Engineer: The target is a DUF4357 domain-containing protein from Paenibacillaceae.

Target sequence: MLTIKAKLKPAPQSNLTANIFLNDATGVYDSSAGIYERVVLLPGSILAKHDTKGWIYRDLESLVRSEHVEKIGNQYKVLKPIVGSTSGTAAAVLGEGVVPNGFDEWKLATGKSINESGER

Starting minibinder: MSERARTEAEFTRRFAPRMLRRIRESKRYLRSPASKGLPPYIRRLVEAAVRSMEREVRENFGQ

Co-folded model of the target and the binder:
């Protein structure tokens, strides 16, 4: 963490944030952020049902308690921006039984995945 | 129209209703008292994302 700060370049490079889309969810991808902070899920995004024994479920229940998401039937609606990893956010959107590569699943405005765009 | 611009227009057309919902919900959140606690960096990202989506919808659907 401190090493990264000491190596910051004098001016921001063109590391642009990009809107990313998956199913009925929208995120903001920041390639310069840490691996657990690369995607911000936007309010209104829909997350899928998750197995109560799955690792995503505990995070979702915590987010319900903090009012970051609202459970609606078997889905979740994002109320406040949620920060997470590229693959963790993709897993939340896609649902139980999916172990995604988020860099392949999230699509940029071009229709290309993050991997296909070279934005990784 | 370039290939990139055409591809983006086709993508936006498929997802425009979802973009409009994301814009509406994000703006509602940003106006709410709950957004007062949002870290400034995240707030700036959300605001920029909303403006970018508004621009895409406007440019690809016309006025």
């Amino acid at each position: 963490m401190l090493t990264i700060k000491a190596k910051l370049k004098p001016a921001p490079q063109s590391n642009l944030t990009a809107n990313i889309f998956l199913n009925d969810a929208t995120g903001v991808y920041d390639s310069s952020a840490g691996i657990y902070e690369r995607v911000v899920l936007l309010p209104g995004s829909i997350l899928a049902k998750h197995d109560t024994k799955g690792w995503i479920y505990r995070d979702l229940e915590s987010l319900v308690r903090s009012e970051h998401v609202e459970k609606i039937g078997n889905q979740y609606k994002v109320l406040k921006p949620i920060v997470g990893s590229t693959s963790g956010t993709a897993a939340a959107v896609l649902g139980e039984g999916v172990v995604p590569n988020g860099f392949d699943e999230w699509k940029l405005a071009t229709g290309k995945s993050i991997n296909e765009s070279g934005e990784r | 129209m370039s290939e990139r611009a055409r591809t983006e227009a086709e993508f936006t057309r498929r997802f425009a209703p979802r973009m409009l919902r994301r814009i509406r919900e994000s703006k509602r959140y940003l106006r709410s008292p709950a957004s007062k606690g949002l870290p400034p960096y995240i707030r700036r990202l959300v605001e920029a994302a909303v403006r970018s989506m508004e621009r895409e919808v406007r440019e690809n659907f016309g006025q």

Analyst: All structures and outcomes here are computed, not measured.

Engineer: What does Tyr29Phe/Ser52Thr do to the binder?

Analyst: It is expected to hurt badly. In helix 1, Tyr29 rests against target Pro43, Lys80 and Pro81; in helix 3, Ser52 hydrogen-bonds to target Asn19. Removing one hydroxyl and adding a methyl beside the other leaves no reliable pose, so the cause is unclear.

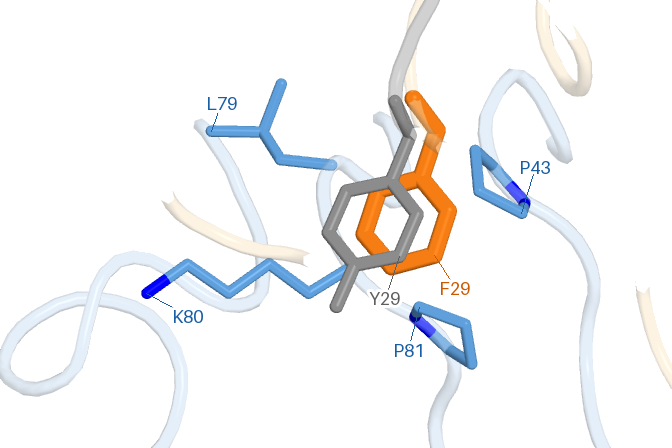
Tyr29Phe on the earlier pose near target Pro43, Lys80 and Pro81, with old side chains gray, new ones orange and target residues blue. Only one of the repeated predictions is pictured each time, with dashes for its possible hydrogen bonds; some don't hold up in repeat predictions, and the text doesn't count them.

Engineer: And Arg22Leu/Ser26Val, both in helix 1?

Analyst: The pair is expected to hurt. Leucine keeps Arg22's packing on target Thr26 and Gly44, but cannot form its salt bridge to Asp24 or hydrogen bond to Gly44's backbone. Val26 sits closer against target Leu42 and Pro43 than serine does, apparently without compensating.

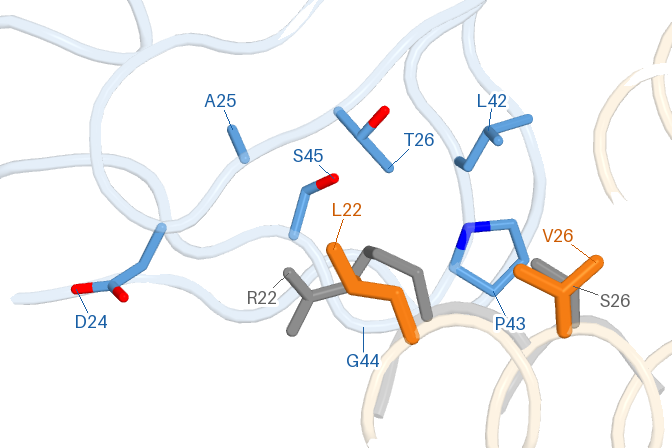
Arg22Leu/Ser26Val beside target Asp24, Thr26, Leu42, Pro43 and Gly44.

Engineer: What about Glu8Arg/Tyr41Arg?

Analyst: This is expected to help, and it becomes the incumbent. Position 8, in helix 1, touches target Thr110 either way. In helix 3, Tyr41 has no lasting contact, whereas arginine forms a salt bridge with target Asp30 and hydrogen-bonds to Glu37's backbone. That charge pairing is the likelier cause, though neither mutation is isolated.

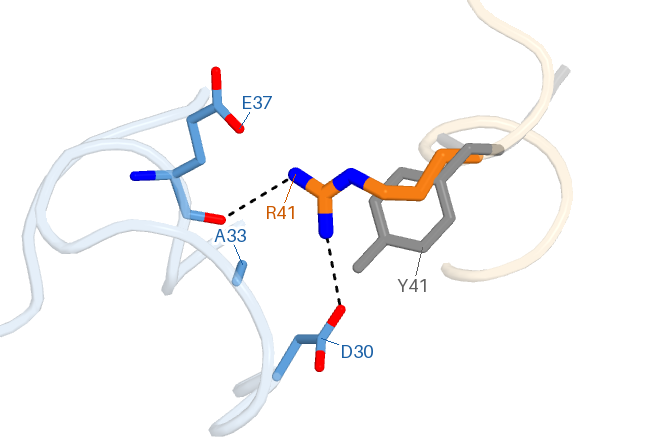
Tyr41Arg near target Asp30, Ala33 and Glu37.

Engineer: How does Arg21Lys/Tyr29Leu compare?

Analyst: Expect it to hurt. In helix 1, Lys21 stays positive but loses arginine's salt bridge to target Asp24, and binder Arg22 loses its bridge too. Leu29 retains only target Pro81, suggesting it covers that patch less well than a flat ring.

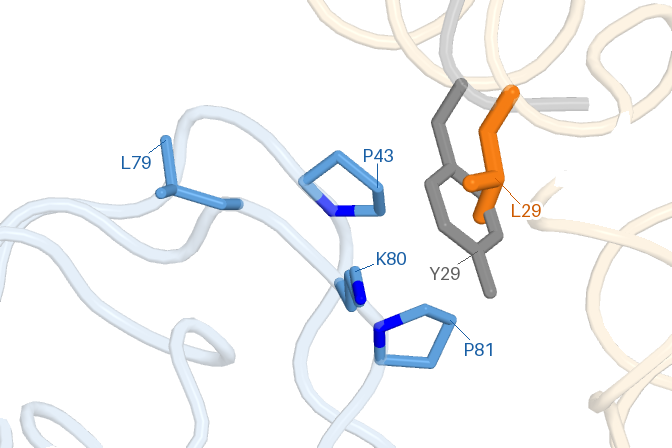
Tyr29Leu near target Pro43, Lys80 and Pro81.

Engineer: What happens with Phe11Val/Arg22Gln?

Analyst: They are expected to hurt. Phe11, in helix 1, lies against target Phe21, Ala109 and Gly111, and the smaller valine loses hold. Gln22 touches target Thr26 and hydrogen-bonds to Pro43's backbone, but neither it nor binder Arg21 bridges to Asp24.

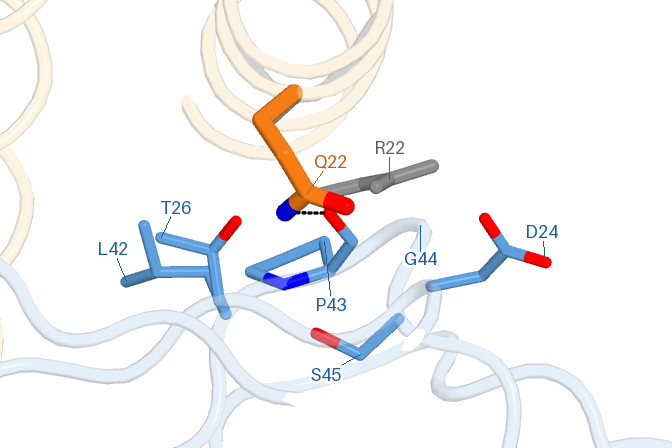
Arg22Gln near target Asp24, Thr26 and Pro43.

Engineer: And Arg4Asp/Phe11His?

Analyst: Little change is expected, so the incumbent stays. Position 4, early in helix 1, has no stable target contact with either charge. His11 keeps only target Gly111, suggesting phenylalanine's wider packing is dispensable.

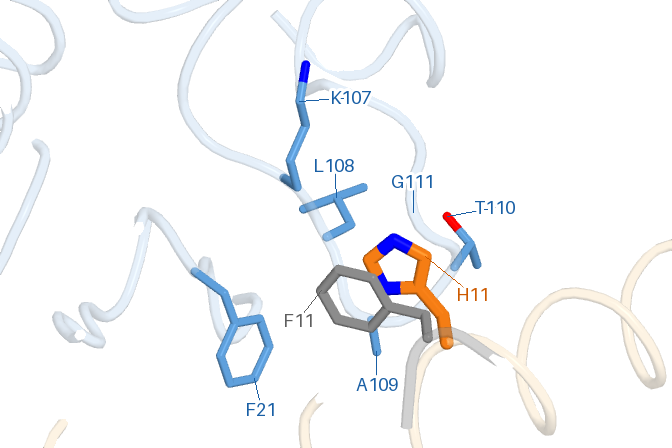
Phe11His near target Phe21, Ala109 and Gly111.

Engineer: What about Leu38Phe/Arg41Tyr?

Analyst: That is expected to hurt severely, with no dependable pose. Tyrosine cannot make Arg41's salt bridge to target Asp30. Yet the starting design docks with Tyr41, so suspicion also falls on the binder's loop, where phenylalanine may be too bulky for Leu38's place against target Pro81.

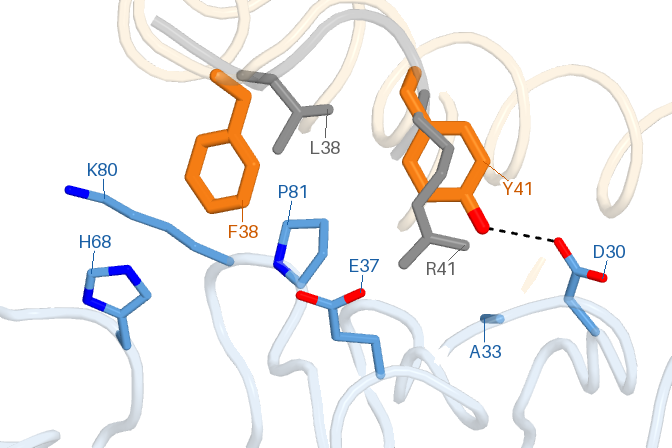
Leu38Phe/Arg41Tyr near target Asp30, Glu37 and Pro81.

Engineer: How does Arg22Lys/Leu45Tyr fare?

Analyst: It is expected to hurt a great deal, and the binder shifts. Lys22 leaves the target's Asp24 region to pair with Glu119. In helix 3, Leu45 packs against target Thr17, Val28 and Asp30, whereas tyrosine lands on Phe21 and Thr26. Its ring may not fit the original site.

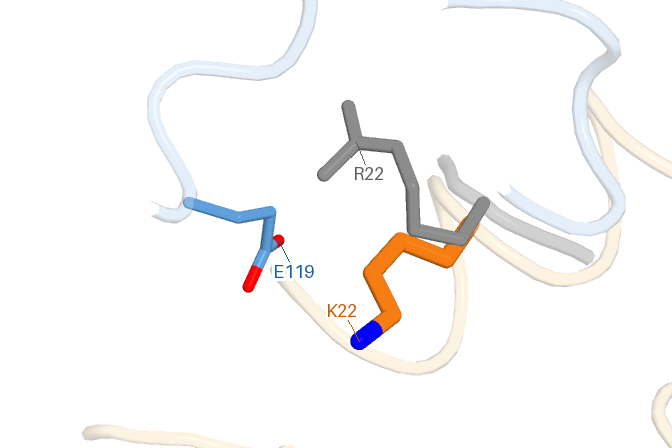
Arg22Lys near target Glu119, with the old binder laid onto the new pose.

Engineer: And Arg18Gln/Ser26Tyr?

Analyst: Together they are expected to hurt considerably. In helix 1, Gln18 exchanges arginine's hydrogen bond to the backbone of target Asn23 for one to Thr26. Tyr26 presses on target Leu42 and Pro43, while binder Glu25 loses its salt bridge to Lys77 and binder Val46 loses Leu42. The ring may be crowding its neighbours.

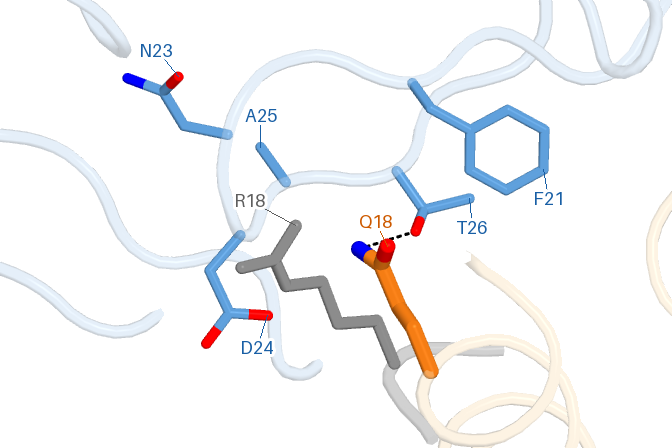
Arg18Gln near target Asn23, Asp24 and Thr26.

Engineer: What does Arg8Gln/Phe11Tyr do?

Analyst: This variant is expected to hurt sharply, and it docks differently. Gln8 loses target Thr110, and Tyr11 loses Phe21, Ala109 and Gly111. The added hydroxyl may fit poorly, but the changed pose obscures the cause.

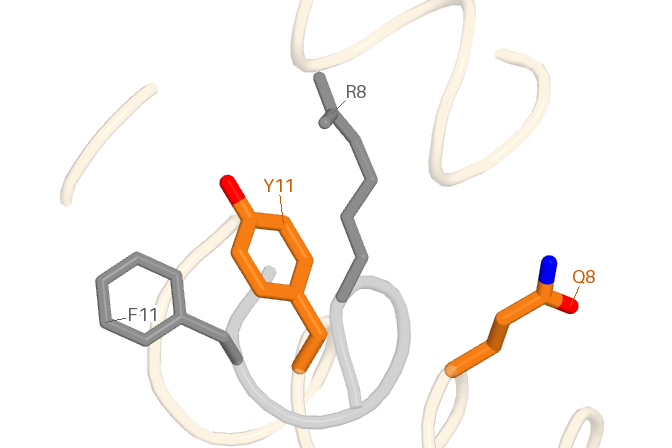
Arg8Gln/Phe11Tyr, with the old binder laid onto the new pose and no target residue close enough to draw.

Engineer: What about combining Tyr29Phe/Leu38Phe?

Analyst: Expect that to hurt heavily. Both original side chains meet target Pro81, and no trustworthy pose survives their replacement. Each mutation has already appeared in a variant that loses its pose, so either could be responsible.

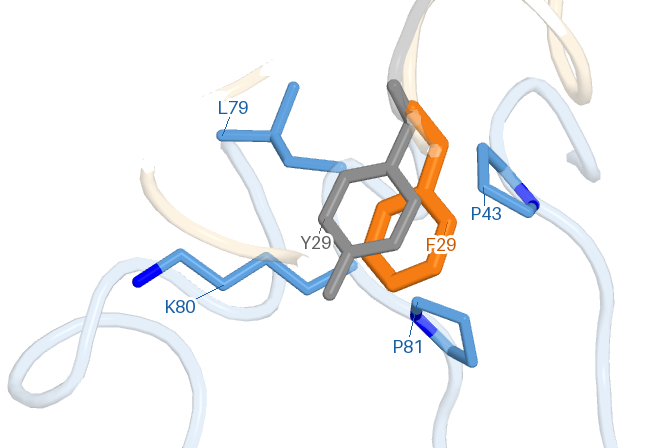
Tyr29Phe on the earlier pose near target Pro43, Lys80 and Pro81.

Engineer: And Ser26Thr/Leu45Val?

Analyst: These are expected to make little difference and are not kept. Thr26 settles against target Pro43. Val45 keeps target Val28 and trades Thr17 and Asp30 for Val40, so a smaller aliphatic side chain seems tolerated on this strand surface.

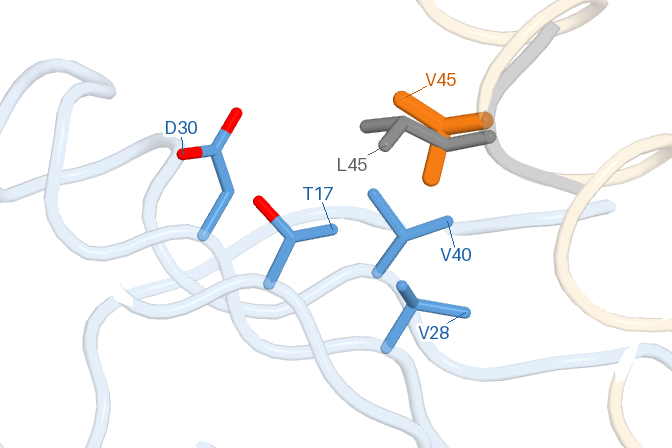
Leu45Val near target Thr17, Val28, Asp30 and Val40.

Engineer: How about Phe11Gln/Arg22Thr?

Analyst: The expected effect is about neutral, leaving the incumbent in place. Gln11 touches target Thr110 and Gly111, while binder Phe15 takes over on Phe21. Thr22 hydrogen-bonds to target Thr26 and packs against Leu42, and binder Arg21 now bonds to the backbones of Asp24 and Gly44. Neighbours can apparently cover for Arg22.

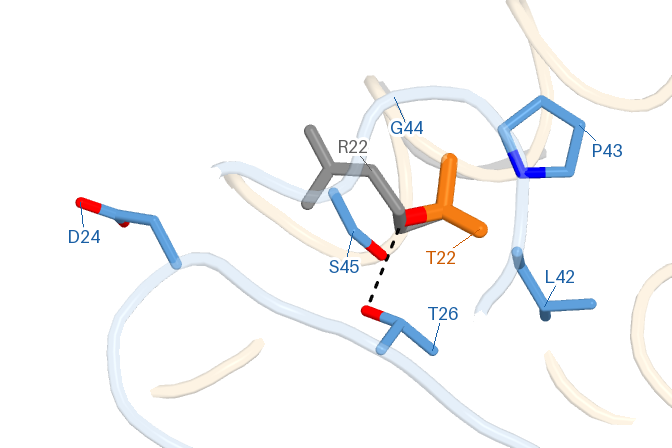
Arg22Thr near target Asp24, Thr26, Leu42 and Gly44.

Engineer: What happens with Arg8Asn/Tyr29Trp?

Analyst: They are expected to hurt substantially. The shorter Asn8 only grazes target Thr110, while Trp29 retains tyrosine's partners, target Pro43, Lys80 and Pro81. Those modest contact changes do not explain so large a loss.

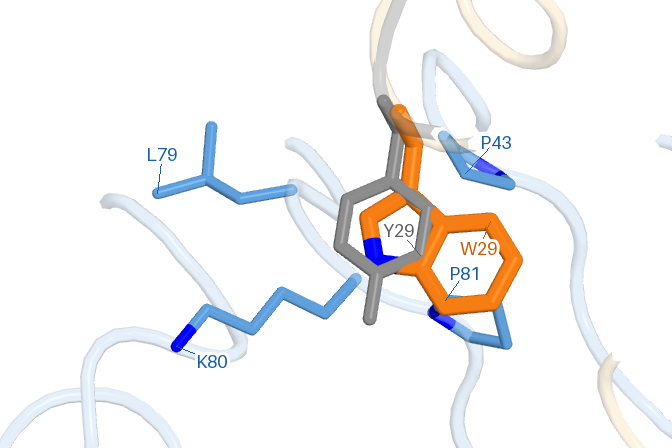
Tyr29Trp near target Pro43, Lys80 and Pro81.

Engineer: And Phe15Tyr/Arg18Gln, in helix 1?

Analyst: This pair is expected to help and becomes the incumbent. Phe15 only brushes target Asn23, and tyrosine makes no consistent contact. Gln18 gives up the Asn23 bond, stays against target Asp24, and hydrogen-bonds to Thr26 and Ala25's backbone. An amide can both donate and accept, which may suit this strand edge. That also makes Ser26Tyr the likelier culprit in the earlier Gln18 variant.

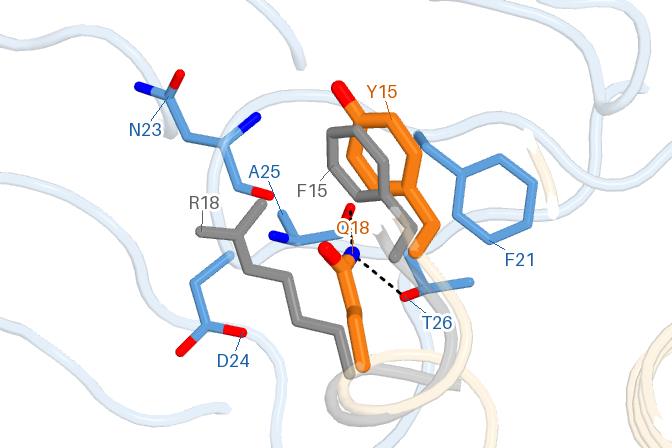
Phe15Tyr/Arg18Gln near target Asn23, Asp24, Ala25 and Thr26.

Engineer: What does Ser26Asp/Arg41Lys do?

Analyst: It is expected to hurt greatly, leaving no credible pose. Aspartate would put a charge beside nonpolar target Leu42 and Pro43. Lysine may not reproduce Arg41's hold on target Asp30 and Glu37. Either could contribute.

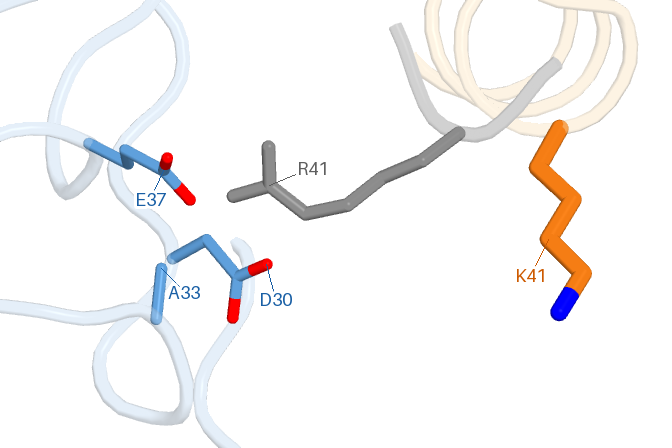
Arg41Lys on the earlier pose near target Asp30 and Glu37.

Engineer: What about Ile42Met/Ala49Tyr, in helix 3?

Analyst: Expect these to hurt badly, with the pose left uncertain. Branched Ile42 fits against target Val40, Pro81 and Val83, and Ala49's backbone hydrogen-bonds to target Asn19. Flexible methionine may pack less well, or tyrosine may obstruct that close approach.

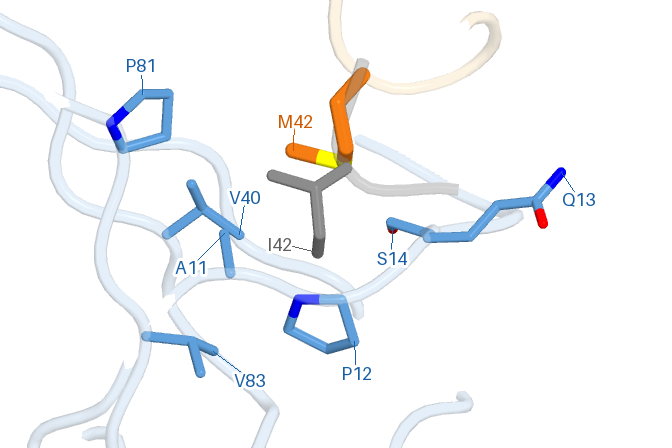
Ile42Met near target Val40, Pro81 and Val83.

Engineer: And Phe11Val/Arg21Gln?

Analyst: No real change is expected, and the incumbent stands. Val11 keeps only target Ala109, while binder Tyr15 picks up Phe21. Gln21 replaces the salt bridge to target Asp24 with a hydrogen bond to Gly44's backbone. The new contacts plausibly offset the losses.

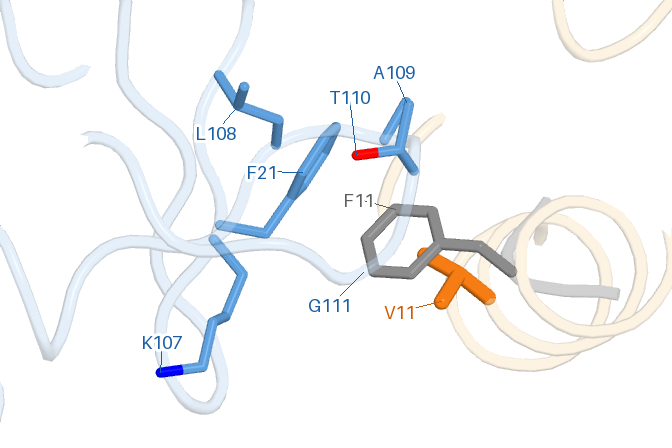
Phe11Val near target Phe21, Ala109 and Gly111.

Engineer: How does Arg22Val/Ser52Thr fare?

Analyst: It is expected to help, and both mutations are kept. Val22 gives up arginine's polar bonds and packs against target Thr26, Leu42 and Gly44. Binder Arg21 trades its salt bridge for hydrogen bonds to the backbones of target Asp24 and Gly44, and binder Tyr15 gains Phe21. This resembles the Thr22 variant, suggesting a short, beta-branched side chain makes room for Arg21. Thr52 loses serine's hydrogen bond and only skims target Asn19; its contribution is not isolated.

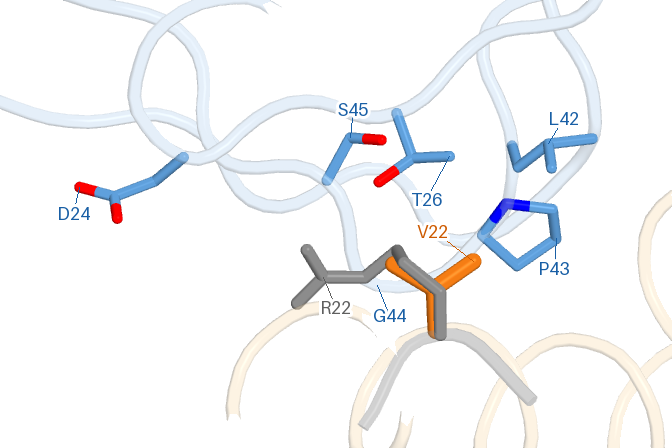
Arg22Val near target Asp24, Thr26, Leu42 and Gly44.

Engineer: Which design is best overall?

Analyst: That one, carrying Glu8Arg/Phe15Tyr/Arg18Gln/Arg22Val/Tyr41Arg/Ser52Thr. It is predicted to be far better than the start, with a confidently modelled interface.

Final sequence: MSERARTRAEFTRRYAPQMLRVIRESKRYLRSPASKGLPPRIRRLVEAAVRTMEREVRENFGQ

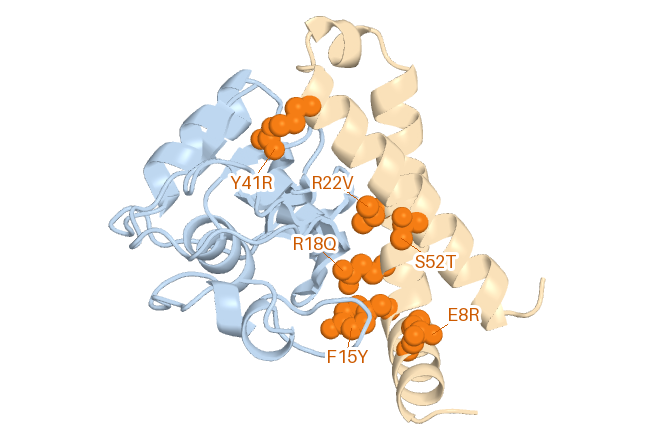
The final complex, with the target pale blue, the binder pale orange and side chains that differ from the start as orange spheres.

Engineer: So what does this target want from a binder?

Analyst: The predictions favor a nonpolar centre with polar bonds around it. Binder Tyr29, Leu38, Ile42 and Val46 gather around target Pro43, Pro81, Val40 and Leu42, with Val22 against Thr26 and a modest aliphatic residue at 45 against Val28. Around them, binder Gln18 and Arg21 bond to the target's backbone, Glu25 pairs with target Lys77, and Arg41 with target Asp30. Binder position 11 tolerates several replacements, though the tyrosine variant fares badly.

The predictions disfavor variants that replace binder Tyr29 or Arg41, put rings at 26, 38, 45 or 49, or place a negative charge at 26. Because every mutation comes paired with another, these preferences remain inferences.